Scientist: The target is a ribonuclease H family protein from Bdellovibrio: MISFLRSLFKKKNNYQIYTDGSLKKNKGAWAFLILQNGRIICEKSGKEAGTTSLRMELKAAIEALKQVPMDSCITLHSDSRILIDTASKDMFQWQKNNWLKTKHRKIPDIDLVKELYYLTLNHKTEWKWVKAHSGNPNNERCDELCRLAH

The starting design is a 68-residue minibinder: GTEQKIARLERNLKADYERYKRKMKGKSAEEQYFIRKRFKKLRGRYLKRANRLERQLRRERRRLGLPN

Predicted complex (target, then binder):
Amino acid sequence: MISFLRSLFKKKNNYQIYTDGSLKKNKGAWAFLILQNGRIICEKSGKEAGTTSLRMELKAAIEALKQVPMDSCITLHSDSRILIDTASKDMFQWQKNNWLKTKHRKIPDIDLVKELYYLTLNHKTEWKWVKAHSGNPNNERCDELCRLAH
Amino acid sequence: GTEQKIARLERNLKADYERYKRKMKGKSAEEQYFIRKRFKKLRGRYLKRANRLERQLRRERRRLGLPN
């Protein structure tokens, strides 16, 4: 009994996640990289037609967060300022306002933003911006995965 | 006895955990958040009861001169 109950209170795992999204005319691609203890444990990419660059950035983060166990401790890195601002700040303000349109702005891609919000709450998630093309090998790997998915 | 109550508690917890896992399948992230939140409360109640039963079992074993 105690062993199974204790397993349900097991200490959280720590993950580093890198994501990227891209758009080439009529093709979108998304990718993520998950590291644990400095080792890559998962890489994935996907493609989607009829989409936007922002939707691909959101999709990459969503798909990555789905891959880790609930209640994980996560640092998620992206070179998209819009994704980082959305995920670290704006979506919490929007949720507080019942997902209603703020003042003179539409909430962009609200279907994916809502999904991201609840996935973020299922973990302890920290969002970090990383400069594109700055020599970060994990960010560059995500960019490569996106290119290959196209 | 107390040991039998602990065994029943574990069986009930395992059944509730399997039910929780089944409820999570095919759900939106929002639905999963609320299902998970509800299960975490249930898990907490199981922990409190388990702790009480373990303390009771330790007391019973002490009175009988048995190891903890």

Where do they meet?

Colleague: The binder's two helices cover the target's N-terminal stretch, including hydrophobic Phe4, Leu5, Leu8 and Phe9. They also reach the target's loop residues Met70 and Asp71 and its helix running through Glu115, Tyr118 and Asn122. All structures and outcomes here are computed rather than measured, so real binding may differ.

Scientist: The first step edits the binder with Arg36→His and Arg43→Tyr. Arg36 touches target Met70 and Asn122 and forms a salt bridge with Asp71; Arg43 hydrogen-bonds to the backbone of target Leu8. What happens?

Colleague: The variant ranks higher and becomes the working design. His36 hydrogen-bonds to target Asp71, while Tyr43 bonds to the backbone of target Leu5. Both rings lie against target Phe9, so better hydrophobic packing may explain the gain.

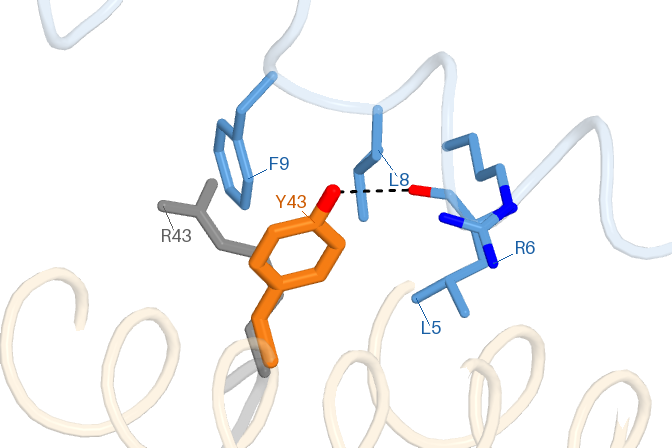
Arg43→Tyr is shown with the old side chain gray, the new one orange, and target Leu5, Arg6, Leu8 and Phe9 blue. The close-ups each come from a single predicted structure, whose polar contacts are dashed; the text follows the consensus of the predictions, so the two can differ.

Scientist: What about Leu13→Phe with Tyr43→Arg? Leu13 rests on target Phe4 and Leu5, and Tyr43 on target Leu5, Leu8 and Phe9.

Colleague: Predicted affinity is about the same, so neither edit is kept. Phe13 adds contact with target Leu8, and Arg43 bonds to the target backbone at Leu5, Arg6 and Leu8. These gains may just offset the tyrosine's lost packing.

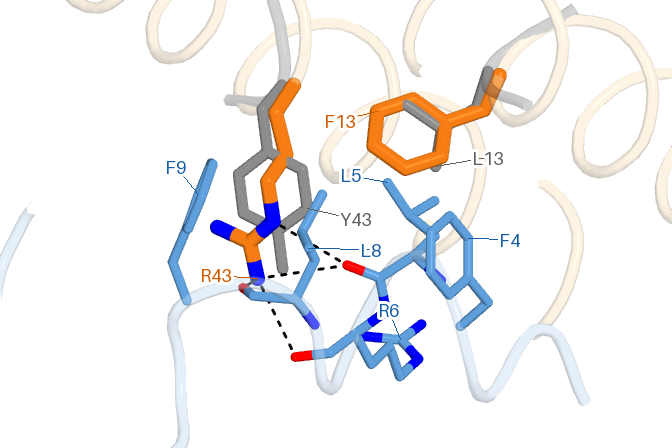
Tyr43→Arg and Leu13→Phe appear beside target Phe4, Leu5, Arg6, Leu8 and Phe9.

Scientist: Next come Lys14→Tyr, Ala29→Glu and Tyr43→Phe. On the target, Lys14 touches Phe4, Ala29 meets Tyr118 and Leu119, and Tyr43 bonds to Leu5's backbone.

Colleague: That combination ranks far lower. Glu29 sits near target Glu115, where like charges probably repel, and Phe43 lacks the hydroxyl for the backbone bond. Tyr14 contacts target Met1 instead of Phe4. Any of these could contribute.

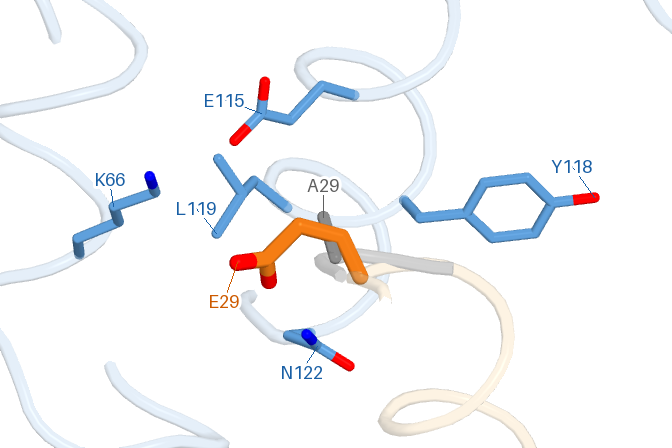
Ala29→Glu is shown among target Lys66, Glu115, Tyr118, Leu119 and Asn122.

Scientist: And Leu13→Phe with Tyr43→Lys, replacing two residues that both touch target Leu5?

Colleague: The ranking is essentially unchanged, and the working design stays. Phe13 again reaches target Leu8, while Lys43 touches only target Phe9, with no backbone bond. The larger ring at 13 may compensate for that loss.

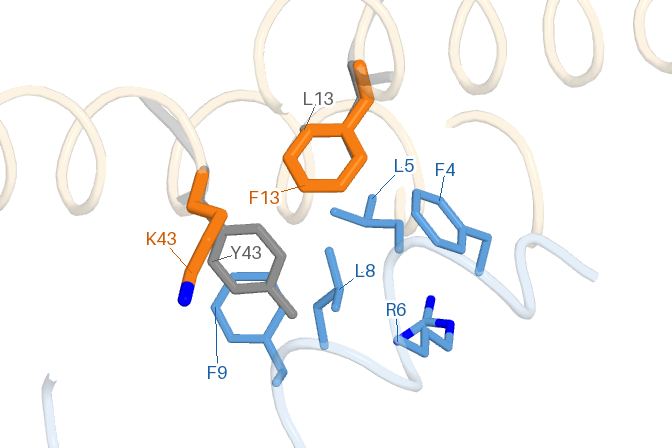
Tyr43→Lys and Leu13→Phe are drawn with target Phe4, Leu5, Arg6, Leu8 and Phe9.

Scientist: How do Leu13→His and Tyr33→His fare? Leu13 lies against target Phe4 and Leu5, and Tyr33 against target Tyr118 and Leu121.

Colleague: The calculation has no real preference, so they aren't carried forward. Both histidines keep those contacts, and His33 adds a hydrogen bond to target Asn122. Such a bond may gain little when it replaces bonds to water.

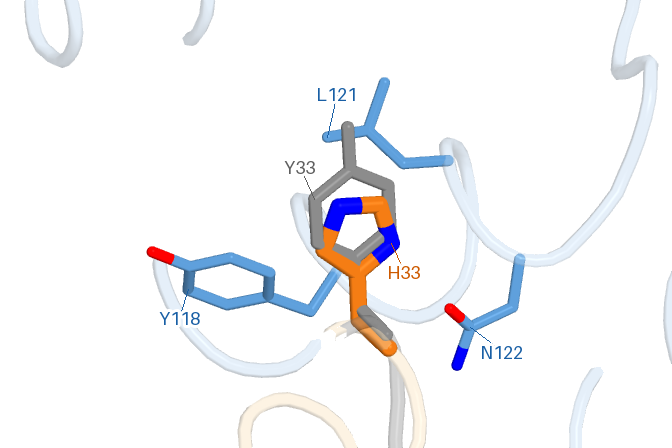
Tyr33→His appears with target Tyr118, Leu121 and Asn122.

Scientist: Consider Ile6→Val, Lys40→Met and Leu47→Glu. On the target, Ile6 touches Met1 and Ile2, Lys40 meets Phe9 and pairs with Asp71, and Leu47 touches Leu5.

Colleague: Predicted affinity hardly moves, and the edits are set aside. Val6 only grazes its partners, Met40 keeps target Phe9 but loses the salt bridge, and Glu47 still meets target Leu5. The lost contacts seem dispensable here.

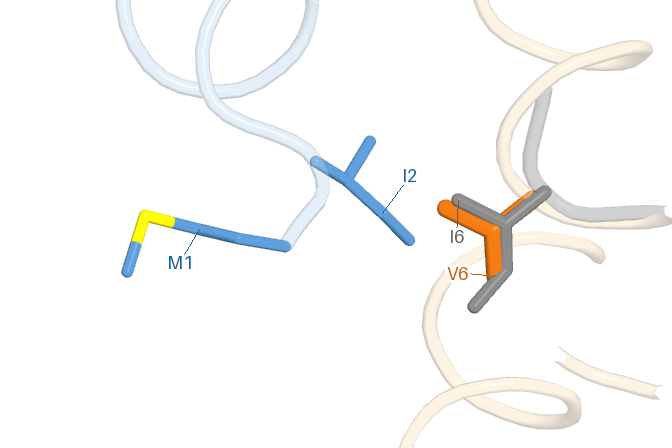
Ile6→Val is shown beside target Met1 and Ile2.

Scientist: What of Leu13→Glu, Ala29→Trp and Phe34→Tyr? Leu13 contacts target Phe4 and Leu5, while Ala29 and Phe34 both meet target Tyr118.

Colleague: They are predicted to weaken binding. Glu13 hydrogen-bonds to target Ser3 and the neighboring backbone, and Trp29 to target Glu115. However, contact with target Tyr118 fades at positions 29 and 34, and binder Tyr43 loses its backbone bond. Those losses may outweigh the new bonds.

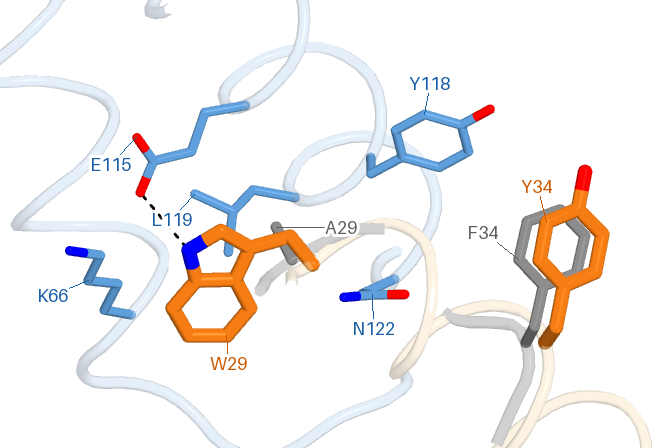
Ala29→Trp and Phe34→Tyr are drawn with target Lys66, Glu115, Tyr118, Leu119 and Asn122.

Scientist: Now take Leu9→Asn, Glu10→Phe and His36→Ser. Leu9 has no stable partner, Glu10 touches target Ile2 and Phe4, and His36 contacts target Phe9, Met70 and Asp71.

Colleague: This step is favored by the calculation and gives the new working design. Phe10 lies against target Ile2, Leu5 and Arg6, Asn9 still has no stable partner, and Ser36 only brushes the target loop. Binder Tyr43 gains backbone bonds to target Arg6 and Leu8, so that stretch may settle better, though no single edit can be credited.

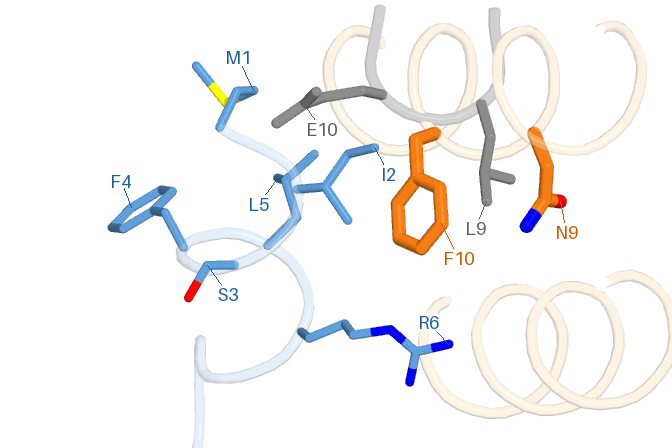
Glu10→Phe and Leu9→Asn appear alongside target Met1 through Arg6.

Scientist: What follows from Leu13→Tyr, Tyr43→Met and Ala50→Tyr? Leu13 now touches target Leu5, Tyr43 holds those backbone bonds, and Ala50 skims target Arg6.

Colleague: Predicted affinity is far lower, and the binder shifts position. Tyr13 meets target Phe9 and Tyr50 bonds to target Ile2's backbone, but Met43 makes little contact. The bulkier residues may displace the target just as position 43 loses its hold.

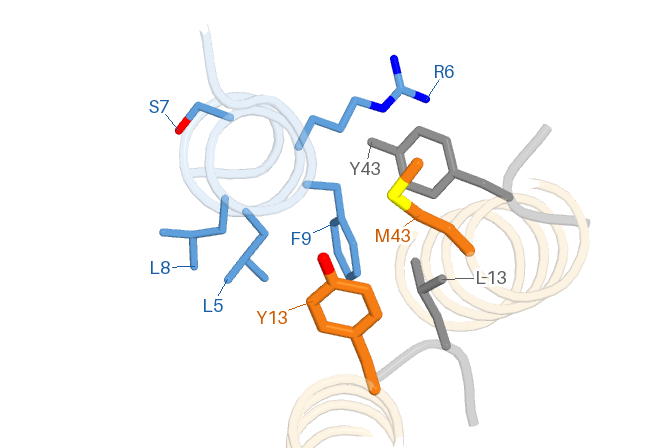
Tyr43→Met and Leu13→Tyr are shown with target Leu5 through Phe9.

Scientist: And Phe10→Leu, Leu13→Lys and Gln32→Glu? Phe10 and Leu13 share target Leu5, while Gln32 lightly contacts target Met70 and Asn122.

Colleague: The calculation strongly disfavors them. It finds no reliable placement for the binder, so new contacts can't be read. Less hydrophobic surface and a new charge beside target Leu5 are possible causes.

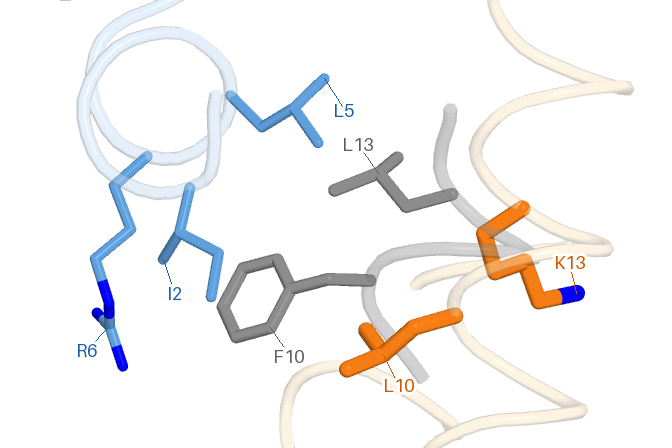
Phe10→Leu and Leu13→Lys are overlaid on the working design's pose beside target Ile2, Leu5 and Arg6.

Scientist: Then there are Ala29→Met, Glu30→Phe and Leu47→Gln. On the target, Ala29 sits against Tyr118 and Leu119, Glu30 hydrogen-bonds to Tyr118, and Leu47 touches Arg6.

Colleague: These are predicted to diminish binding greatly, and the complex's arrangement is uncertain. Phenylalanine cannot make Glu30's hydrogen bond, and the added bulk might crowd the target helix, but that is conjecture.

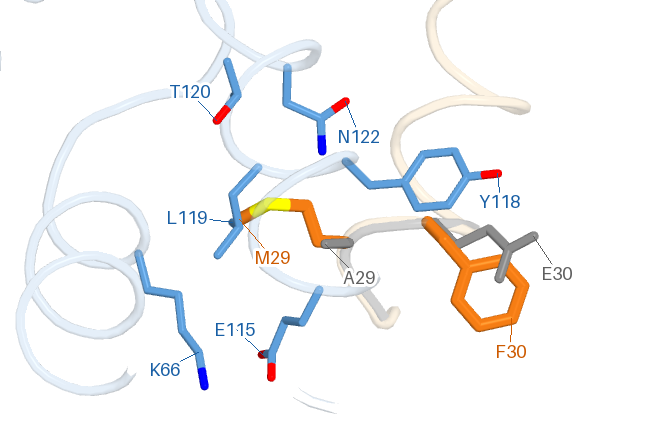
Ala29→Met and Glu30→Phe are superimposed on the working design's pose near target Glu115, Tyr118, Leu119 and Asn122.

Scientist: How about Phe10→Trp, Gln32→Lys and Tyr43→Gln? Phe10 covers target Ile2, Leu5 and Arg6, Gln32 is peripheral, and Tyr43 bonds to the target backbone.

Colleague: The variant ranks lower. Trp10 loses target Arg6, Lys32 stays peripheral, and Gln43 retains only target Phe9. Binder Phe39 also loses target Leu8 and Phe9, suggesting a looser fit along that stretch.

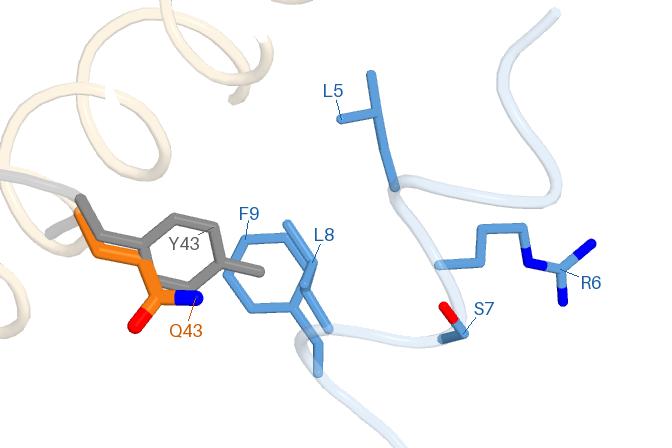
Tyr43→Gln is drawn beside target Leu5 through Phe9.

Scientist: Suppose the edits are Phe10→Asp, Tyr43→Arg and Leu47→Asp. All three old residues contact target Arg6, and the two rings also cover target Leu5.

Colleague: Predicted affinity is lower. Asp47 forms a salt bridge with target Arg6, but Asp10 scarcely reaches the target, and Arg43 touches target Phe9 without backbone bonds. The new charge pair apparently cannot replace what is lost.

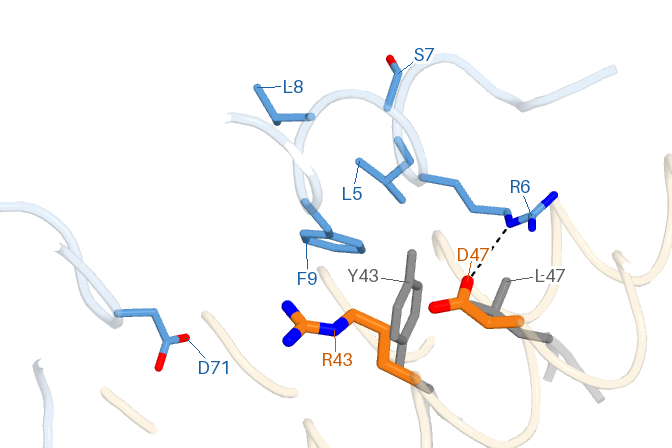
Tyr43→Arg and Leu47→Asp appear with target Leu5 through Phe9 and Asp71.

Scientist: What about Phe10→Glu, Leu13→Phe and Tyr43→Arg? Each old residue lies against target Leu5, with Tyr43 also bonding to the backbone.

Colleague: Together they are predicted to strengthen binding, and this becomes the working design. Glu10 hydrogen-bonds to target Ser3 and the backbone of Phe4 and Leu5, probably capping that helix's exposed amide groups. Phe13 covers target Phe4, Leu5 and Leu8, while Arg43 bonds to the target backbone at Leu5, Arg6 and Leu8. The second step's variant has these same three residues without a gain, which suggests that binder Asn9, Ser36 or both matter too.

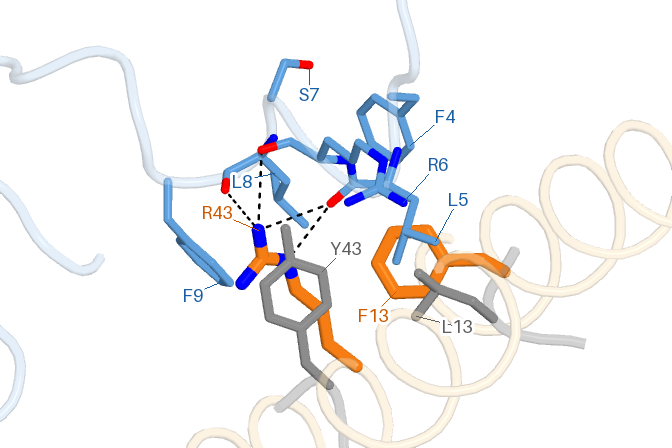
Tyr43→Arg and Leu13→Phe are shown against target Phe4 through Phe9.

Scientist: Next are Glu10→Asp, Phe34→Tyr and Arg43→Lys. Glu10 and Arg43 make the bonds just described, and Phe34 touches target Tyr118.

Colleague: This ranks far lower, conservative as the edits look. Asp10 keeps the hydrogen bonds, but Tyr34 hardly meets target Tyr118, and Lys43 loses the backbone bonds. Lysine may be unable to span several carbonyls as arginine's broad guanidinium group can. Binder Phe39 and Lys40 also lose target Phe9.

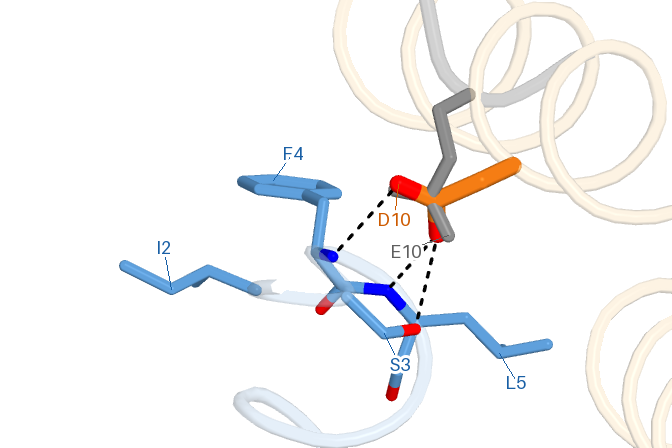
Glu10→Asp is drawn with target Ile2, Ser3, Phe4 and Leu5.

Scientist: And Asn9→Leu with Arg43→Ala? Asn9 grazes target Leu5, while Arg43 bonds to the target backbone and touches Phe9.

Colleague: The pair is heavily disfavored by the calculation. Leu9 reaches target Ile2, Ala43 keeps only target Phe9, and binder Glu10 loses its bonds to target Ser3 and Phe4. Either edit could be unsettling the target's N-terminal stretch.

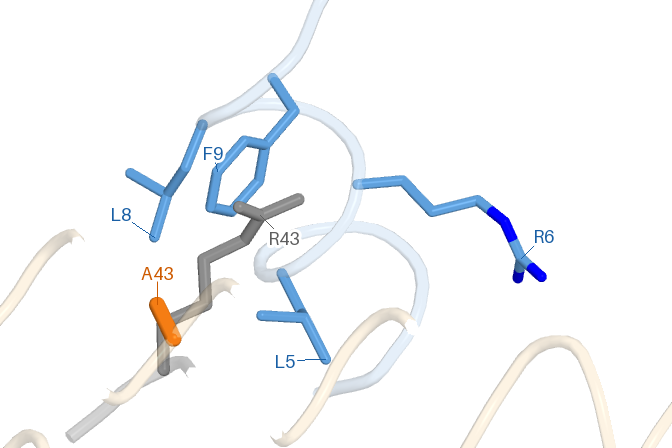
Arg43→Ala appears beside target Leu5, Arg6, Leu8 and Phe9.

Scientist: Which design ranks highest overall?

Colleague: The one produced by Phe10→Glu, Leu13→Phe and Tyr43→Arg. It ranks far higher than the start, with net edits Leu9→Asn, Leu13→Phe and Arg36→Ser, and its interface is confidently predicted. Its sequence is: GTEQKIARNERNFKADYERYKRKMKGKSAEEQYFISKRFKKLRGRYLKRANRLERQLRRERRRLGLPN

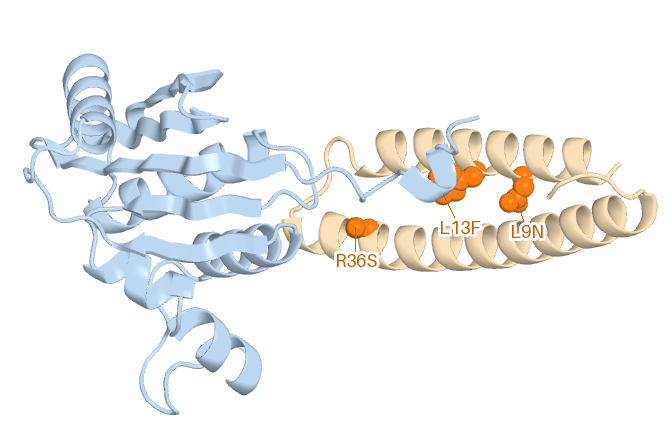
The whole final complex shows the target pale blue, the binder pale orange, and side chains that differ from the start as orange spheres.

Scientist: So what does this target want from a binder?

Colleague: The predictions favor holding its N-terminal stretch by both backbone and side chains. Binder Glu10 caps the helix, Phe13, Tyr17 and Phe39 cover the hydrophobic residues, and position 43 donates hydrogen bonds to the backbone. Arginine or tyrosine can serve there. Every variant with something else ranks lower, except one with lysine, though all carry other edits too.

Around target Tyr118, the favored arrangement has the binder's small Ala29, hydrogen-bonding Glu30 and aromatic rings at 33 and 34. Salt bridges to target Asp71 appear less important, and serine suffices at binder position 36. Judging from combined edits, the predictions favor avoiding bulk at 29 and 30, negative charge beside target Glu115, charged residues at 13, and loss of the backbone bonds from 43.